# A nanobody against ThiS, one side chain at a time

The surface of ThiS covered by this nanobody combined exposed hydrophobic side chains, on strands and adjoining loops, with a border of glutamates and lysines. All structures and binding effects described here came from computation, not experiment.

Target sequence: MNLKINGNQIEVPASVKTVAELLTHLELDNRIVVVERNKDILQKDDHTDTSVFDGDQIEIVTFVGGG

Starting nanobody: QVQLVESGGGLVQAGGSLRLSCAASGRTFSILLDGWFRQAQGKEREFVATIRAYYGETYYTNSVKGRFTISRDDATNTVYLQMNSLKPEDTAIYYCAAATLERDEEDGTTTIEKYWGQGTQVTVSS

In silico complex, binder last:
Amino acid sequence: MNLKINGNQIEVPASVKTVAELLTHLELDNRIVVVERNKDILQKDDHTDTSVFDGDQIEIVTFVGGG
Amino acid sequence: QVQLVESGGGLVQAGGSLRLSCAASGRTFSILLDGWFRQAQGKEREFVATIRAYYGETYYTNSVKGRFTISRDDATNTVYLQMNSLKPEDTAIYYCAAATLERDEEDGTTTIEKYWGQGTQVTVSS
């Protein structure tokens, strides 16, 4: 499926179902992030219960992408 | 534009404490995250702590857990790092950071902006 992540069209595996799984796919699962999905800012507790769908707009705010 | 100014660094003996402050100034922005990073001489900059603005969620690197506390005054956009039980290995330049999410109201385009302070030296002597 295709997502718009931080302004970029990104193809992710169809096995990614939730925001928590998306963060794992992006190697951000152990980072401090604020996620906005379709203009809704998510609490950390919501990541496992929030689904992602083809065409969703995702903004990931973090200090550390790998460092 | 946001400017970040750190203060509170200095020289302290091992086992001592310091409190760092970082004041944000500039035009009105929604800060989503504040953080502290440090860089020892000859090493890469490393993450220390972060706090989510207004909600207060915090996260620390393992080497500082139980010794350092990040806090934030949401009314003044000032973030603090209380450093207790300091060790010589904590010697570094400490940088504060802030991350914002900015939205173009006309087309919904979003920009993530990150701001860094100039750094404040913390030196812990044995």

Residues are numbered sequentially along each chain, not by an antibody scheme. The target's Ile32, Val34, Val61 and Phe63 formed the hydrophobic patch, with Glu36 and Glu59 beside it and Lys39 to Asp45 along another edge. Each step changed the binder and was compared with the reference, the best design up to that point.

## The binder's face against target Phe63

Step 1 changed leucine 32 to tyrosine and alanine 99 to phenylalanine: a probable impairment of binding. Leu32, in CDR1, had rested on the target's Val61, and Ala99, in CDR3, on its Phe63. The variant could not be placed reliably on the target, so its contacts were unknown. Both changes added bulk, but their effects could not be separated here.

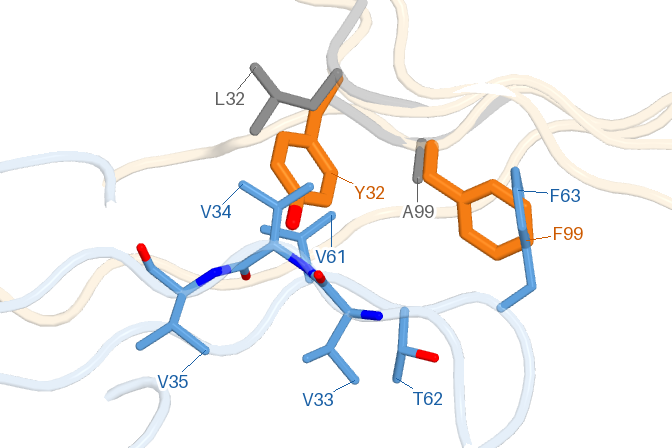
Leucine 32 to tyrosine and alanine 99 to phenylalanine, laid onto the earlier pose near target Val34, Val61 and Phe63, with old side chains gray, new ones orange and target residues blue. In every panel, a dashed line is a polar contact in that particular model; the text counts only contacts that most of the models share.

In step 2, changing aspartate 34 to serine was predicted to reduce affinity. This CDR1 residue had only grazed the target's Phe63, and the variant had no dependable pose. So slight a contact did not explain the loss.

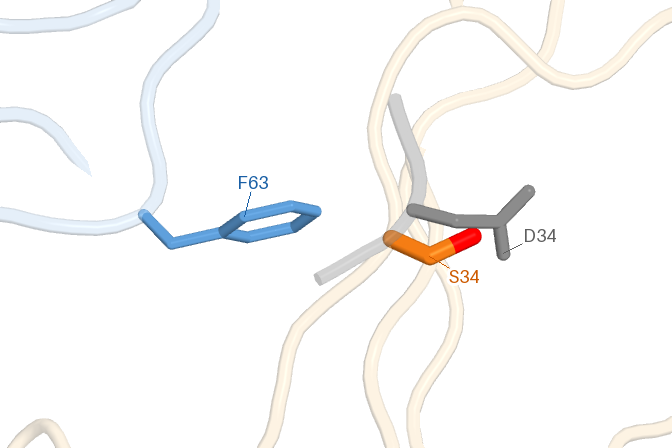
Aspartate 34 to serine, beside target Phe63.

When step 3 changed leucine 33 to phenylalanine and alanine 98 to tyrosine, predicted binding weakened. Leu33 of CDR1 had lain against the target's Val34, Val61 and Phe63, while Ala98 of CDR3 had hardly reached Phe63. No clear binding geometry emerged. Either ring may have crowded a site already well filled.

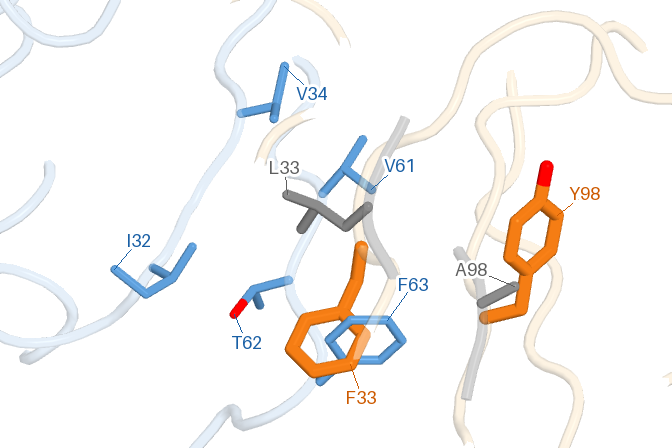
Leucine 33 to phenylalanine and alanine 98 to tyrosine, laid onto the earlier pose near target Val34, Val61 and Phe63.

Step 4, glycine 35 to leucine, was computed to be unfavorable for binding. This CDR1 glycine had sat at the fringe of the target's Phe63, and the variant's placement was uncertain. Glycine often occupies spots with no room for a side chain, which may have been the case here.

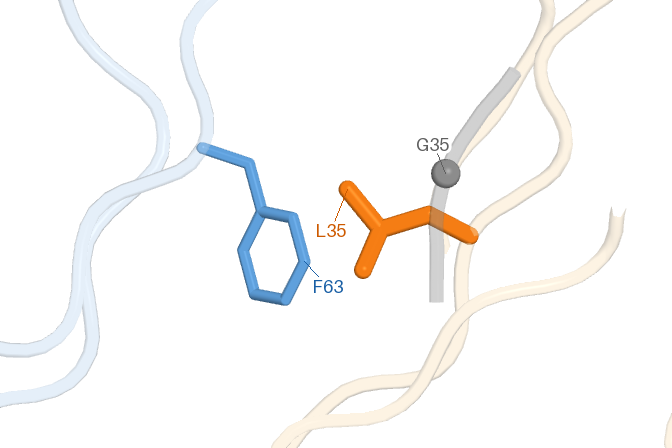
Glycine 35 to leucine, beside target Phe63.

In step 5, substituting leucine 33 to tyrosine and aspartate 34 to serine reduced the modelled affinity. Leu33's fit against the target's Val34, Val61 and Phe63 gave way to an unresolved pose. Because Ser34 had already been unfavorable alone, the tyrosine could not be blamed independently.

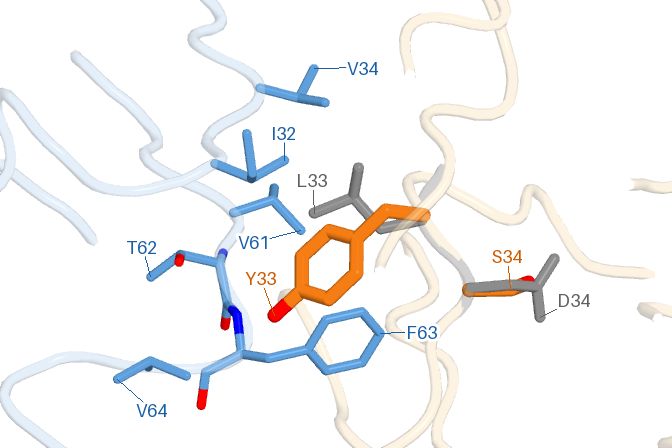
Leucine 33 to tyrosine and aspartate 34 to serine, laid onto the earlier pose near target Val34, Val61 and Phe63.

## The CDR2 edge and the hydrophobic patch

In the step 6 variant, glutamate 57 to serine, the predicted interaction was weakened. Glu57 of CDR2 had brushed the target's Gln43 and Lys44, and the variant yielded no trustworthy pose. Losing a negative charge near that lysine might have mattered, though the contacts did not establish it.

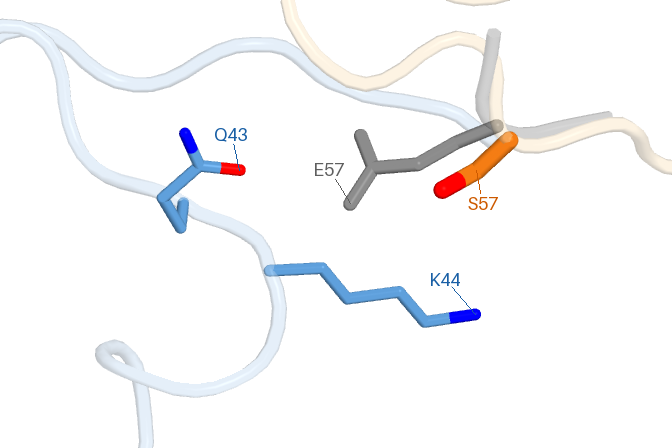
Glutamate 57 to serine, laid onto the earlier pose near target Gln43 and Lys44.

Step 7 made the change alanine 99 to phenylalanine by itself: a probable impairment. Alanine's methyl group had sat against the target's Phe63, whereas the variant found no convincing placement. The likely reason was too little space for another ring. This change alone could have accounted for the result of step 1.

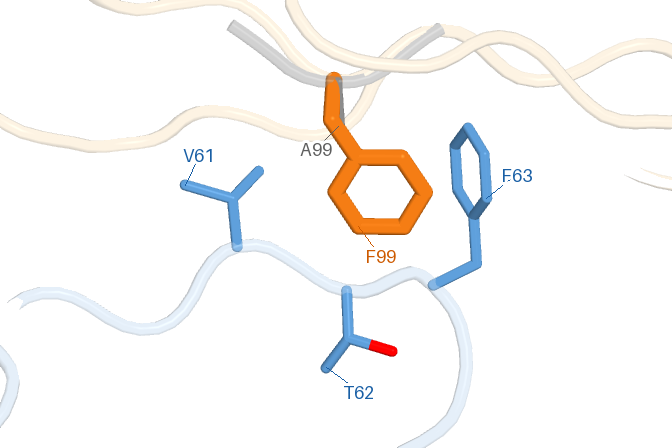
Alanine 99 to phenylalanine, laid onto the earlier pose near target Val61, Thr62 and Phe63.

In step 8, incorporating leucine 32 to arginine and tyrosine 55 to phenylalanine was predicted to boost affinity. Arg32 kept leucine's contact with the target's Val61, added Val34 and Ile41, and formed a salt bridge with Glu36. Arginine suits such a boundary because its long stem can cover nonpolar groups while its tip pairs with an acid. In CDR2, Tyr55 had touched the target's Gln43, and Phe55, lacking the hydroxyl, also lay on Ile41 and Leu42.

Elsewhere, the binder's Thr110 gained a hydrogen bond to target Glu59, while its Glu57 came close to the like-charged target Asp45. Neither change could claim sole credit, and both were carried into the new reference.

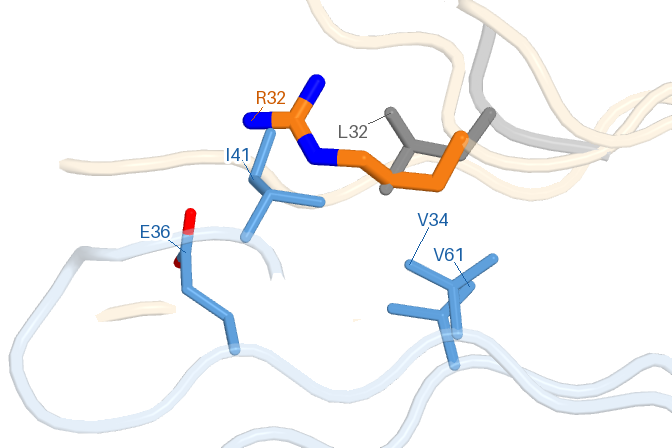
Leucine 32 to arginine, with target Val34, Glu36, Ile41 and Val61.

When step 9 introduced leucine 33 to glutamine and arginine 103 to glycine, predicted binding weakened sharply. In the reference, Leu33 had met the target's Val34, Thr62 and Phe63, while Arg103 of CDR3 had formed a salt bridge with Glu36 and leaned on Lys39. The variant had no reliable pose. Putting an amide on the hydrophobic patch and removing a charge partner were both plausible costs.

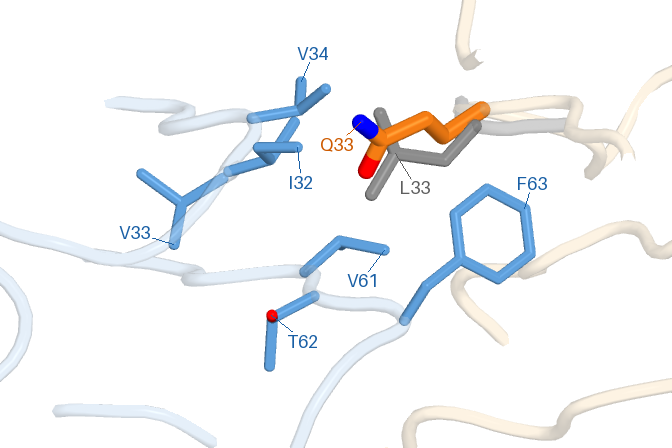
Leucine 33 to glutamine, with target Val34, Thr62 and Phe63.

Step 10, alanine 97 to asparagine, was computed to be strongly unfavorable. Ala97, at the base of CDR3, had contacted the target's Phe63, and the variant could not be positioned with confidence. A larger, polar side chain probably fitted poorly against the ring, where it would struggle to find hydrogen-bond partners.

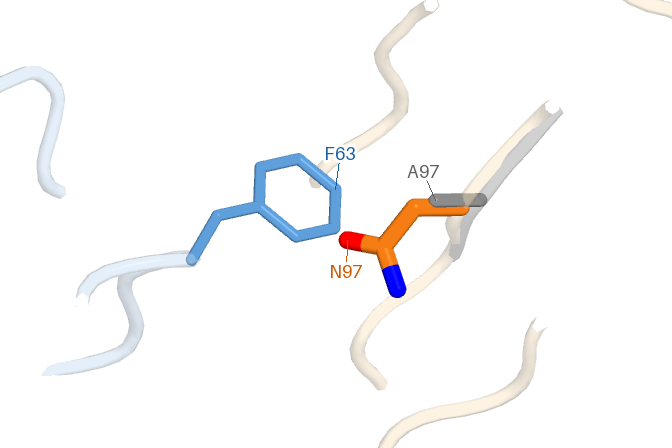
Alanine 97 to asparagine, laid onto the earlier pose beside target Phe63.

## The charged borders and neighboring loops

In step 11, substituting glutamate 57 to arginine and threonine 110 to aspartate reduced predicted affinity. The binder's Glu57 had lain against target Lys44 and near Asp45, and Thr110 of CDR3 had hydrogen-bonded to target Glu59. The new pose was uncertain, but either change could have introduced repulsion: arginine beside the lysine, or aspartate beside the glutamate.

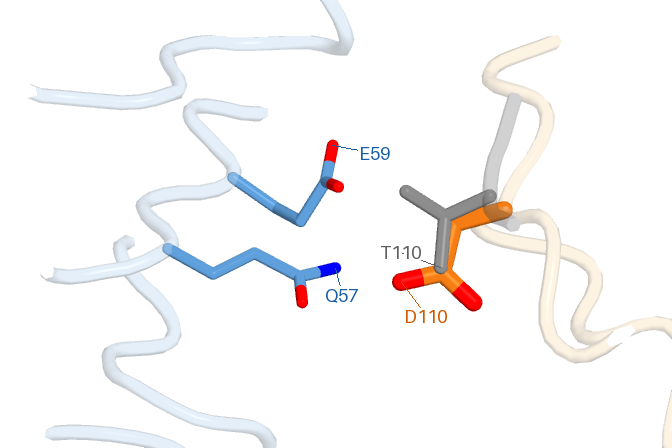
Threonine 110 to aspartate, with target Gln57 and Glu59.

In the step 12 variant, arginine 52 to tryptophan with leucine 101 to arginine, the modelled interaction was weakened. Arg52 of CDR2 had hydrogen-bonded to the backbone of target Val33 and touched Val34 and Lys44. Leu101 of CDR3 had spanned the target's Glu36, Glu59 and Val61. With no credible pose for the variant, the contacts could not show which change was responsible.

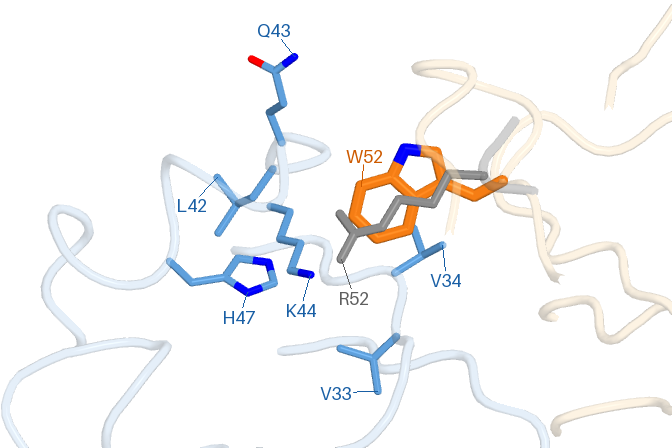
Arginine 52 to tryptophan, with target Val33, Val34, Gln43 and Lys44.

Step 13 paired aspartate 34 to leucine with arginine 52 to tryptophan: a probable wash. Leu34, like the aspartate, only skimmed the target's Phe63. Trp52 gave up the backbone hydrogen bond but lay on target Val34, Gln43 and Lys44, and the binder's Lys114 lost its hydrogen bond to the backbone of target Thr62. Tryptophan could evidently be accommodated, which cast suspicion on Arg101 in step 12, although Leu34 might have offset a cost. The reference stayed unchanged.

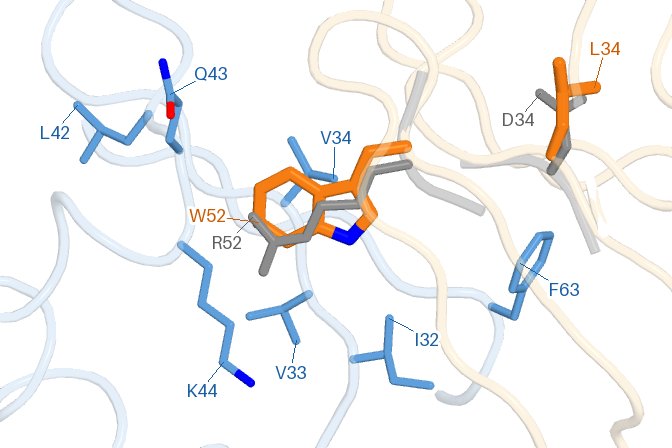
Arginine 52 to tryptophan and aspartate 34 to leucine, with target Val34, Gln43, Lys44 and Phe63.

In step 14, incorporating phenylalanine 55 to tryptophan and alanine 99 to leucine was predicted to reduce affinity. Trp55 kept the target's Gln43 but lost Ile41 and Leu42. Leu99 extended beyond target Phe63 to Val61 and Thr62, while the binder's Lys114 lost its hold on Thr62 and Phe63.

There were gains too: the binder's Thr50 reached target Phe63, and its Glu57 left Asp45 for a salt bridge with target Lys44. The larger side chains may have shifted the fit, with new contacts failing to repay those lost.

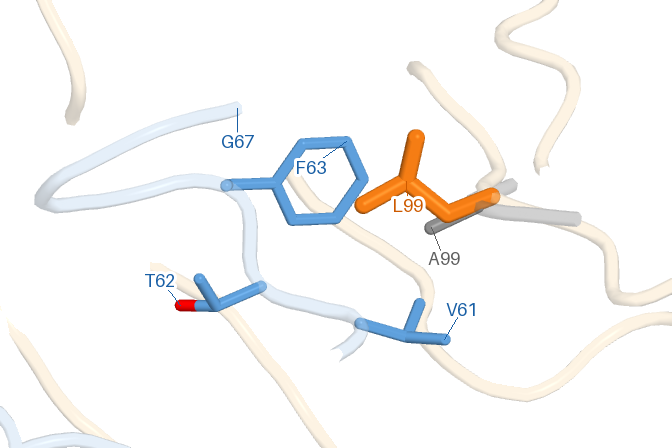
Alanine 99 to leucine, with target Val61, Thr62 and Phe63.

When step 15 changed threonine 100 to glutamate, predicted binding weakened. This CDR3 threonine had made no consistent contact with the target, and the variant's pose was unresolved, so contacts offered no explanation. An effect on loop shape or local charge was possible.

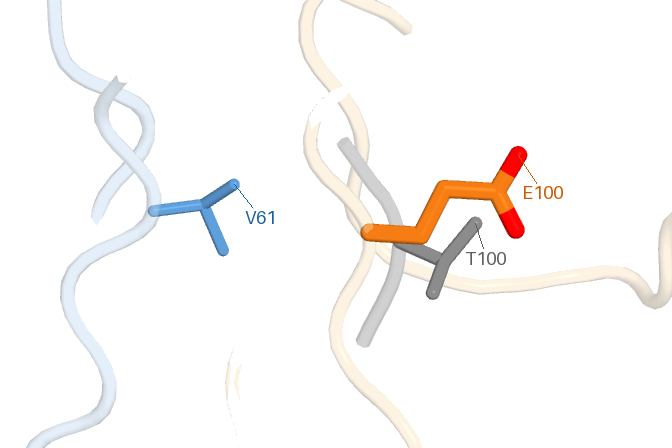
Threonine 100 to glutamate, near target Val61.

Step 16, arginine 52 to valine, was computed to be favorable for binding. Valine retained the contact with target Val34 but gave up Lys44 and the hydrogen bond to the Val33 backbone. The binder's Glu57 no longer sat near target Asp45, and its Leu101 lost touch with target Val61. A compact nonpolar residue may have covered Val34 without the cost of confining a long, charged chain near Lys44. Val52 joined the reference.

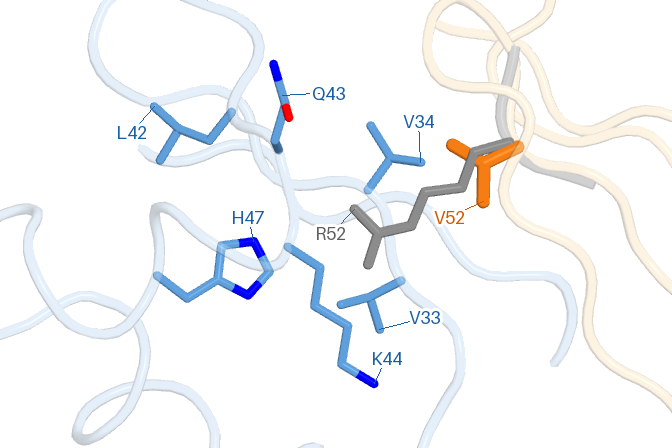
Arginine 52 to valine, with target Val33, Val34 and Lys44.

In step 17, substituting aspartate 34 to isoleucine and threonine 110 to proline greatly enhanced predicted affinity. Ile34 still made only glancing contact with the target's Phe63, so any benefit was probably indirect. Pro110 lost threonine's hydrogen bond to target Glu59 but stayed against that residue and reached Asn6 and Gly7. Its ring may also have stiffened CDR3.

Meanwhile, the binder's Thr50 reached target Phe63, Leu101 regained target Val61, and Arg103 added a salt bridge to target Glu59. The two changes were never separated, and both entered the reference.

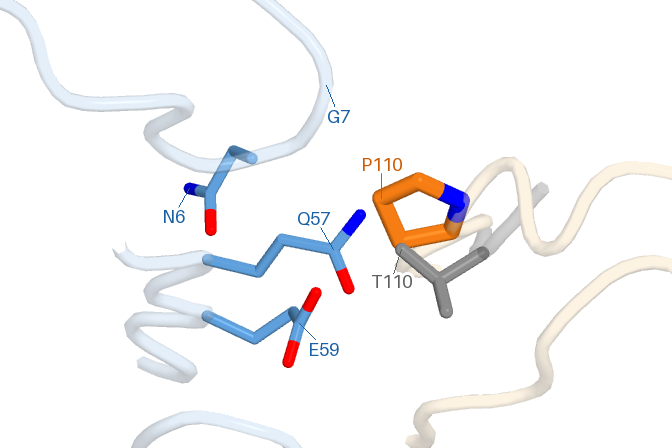
Threonine 110 to proline, with target Asn6, Gly7 and Glu59.

In the step 18 variant, arginine 32 to asparagine with leucine 101 to lysine, the predicted interaction was greatly weakened. Asn32 kept the target's Val61 but lost Val34 and the salt bridge to Glu36. Lys101 still touched target Val61 and formed salt bridges with Glu36 and Glu59, while the binder's Arg103 lost contact with target Lys39. The new charge pairs apparently did not make up for the shorter residue at 32, the loss of leucine's nonpolar bulk, or both.

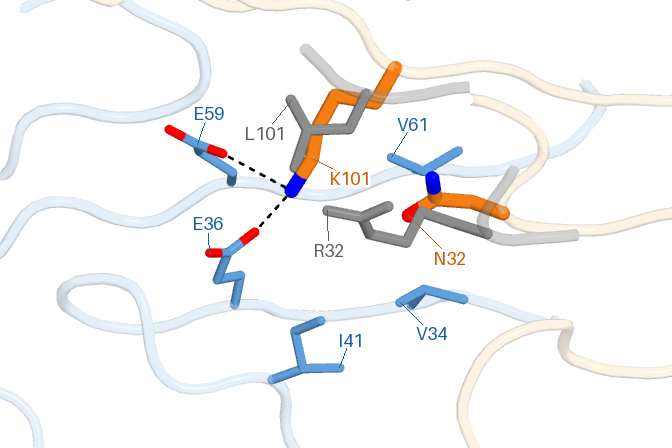
Leucine 101 to lysine and arginine 32 to asparagine, with target Val34, Glu36, Glu59 and Val61.

## The interface as a whole

The best design was the step 17 variant, carrying Arg32, Ile34, Val52, Phe55 and Pro110. It was predicted to bind far better than the starting nanobody, with a confidently modelled interface.

Final nanobody: QVQLVESGGGLVQAGGSLRLSCAASGRTFSIRLIGWFRQAQGKEREFVATIVAYFGETYYTNSVKGRFTISRDDATNTVYLQMNSLKPEDTAIYYCAAATLERDEEDGTPTIEKYWGQGTQVTVSS

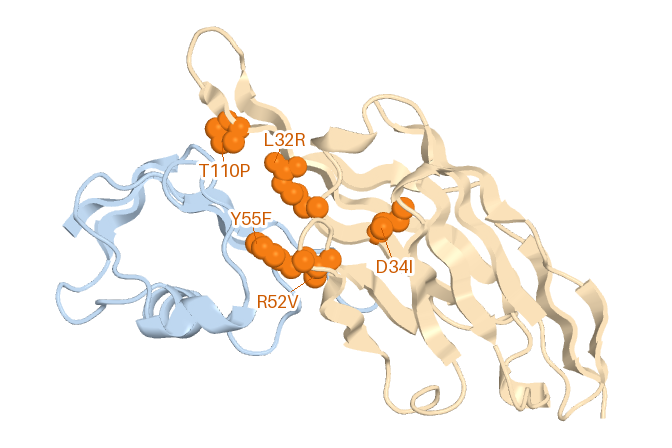
The final complex, with the target pale blue, the binder pale orange and side chains that differ from the start shown as orange spheres.

The predictions favored a close, largely nonpolar fit over the target's Ile32, Val34, Val61 and Phe63. The binder's Leu33, Phe37, Thr50, Ala97 and Ala99 surrounded Phe63, while its Phe47 and Tyr59 lay on Ile32, Val52 on Val34, and Leu101 and Ile112 on Val61. Small residues at binder positions 35, 97 and 99 were preferred to the larger ones tried.

At the edges, the predictions favored arginines at binder positions 32 and 103 facing the target's acids, phenylalanine at 55 along target Ile41 to Gln43, and glutamate at 57 by target Lys44. Proline at 110 and isoleucine at 34 were favored as a pair. Like Arg32 and Phe55, they were supported only jointly.

The predictions argued against crowding target Phe63, placing polar groups against it, or adding glutamate at binder position 100. Variants that replaced binder Leu33 or made Leu101 positively charged also fared worse, though always with a second change present. For this target, a well-fitting side chain appeared to matter more than an extra hydrogen bond or salt bridge.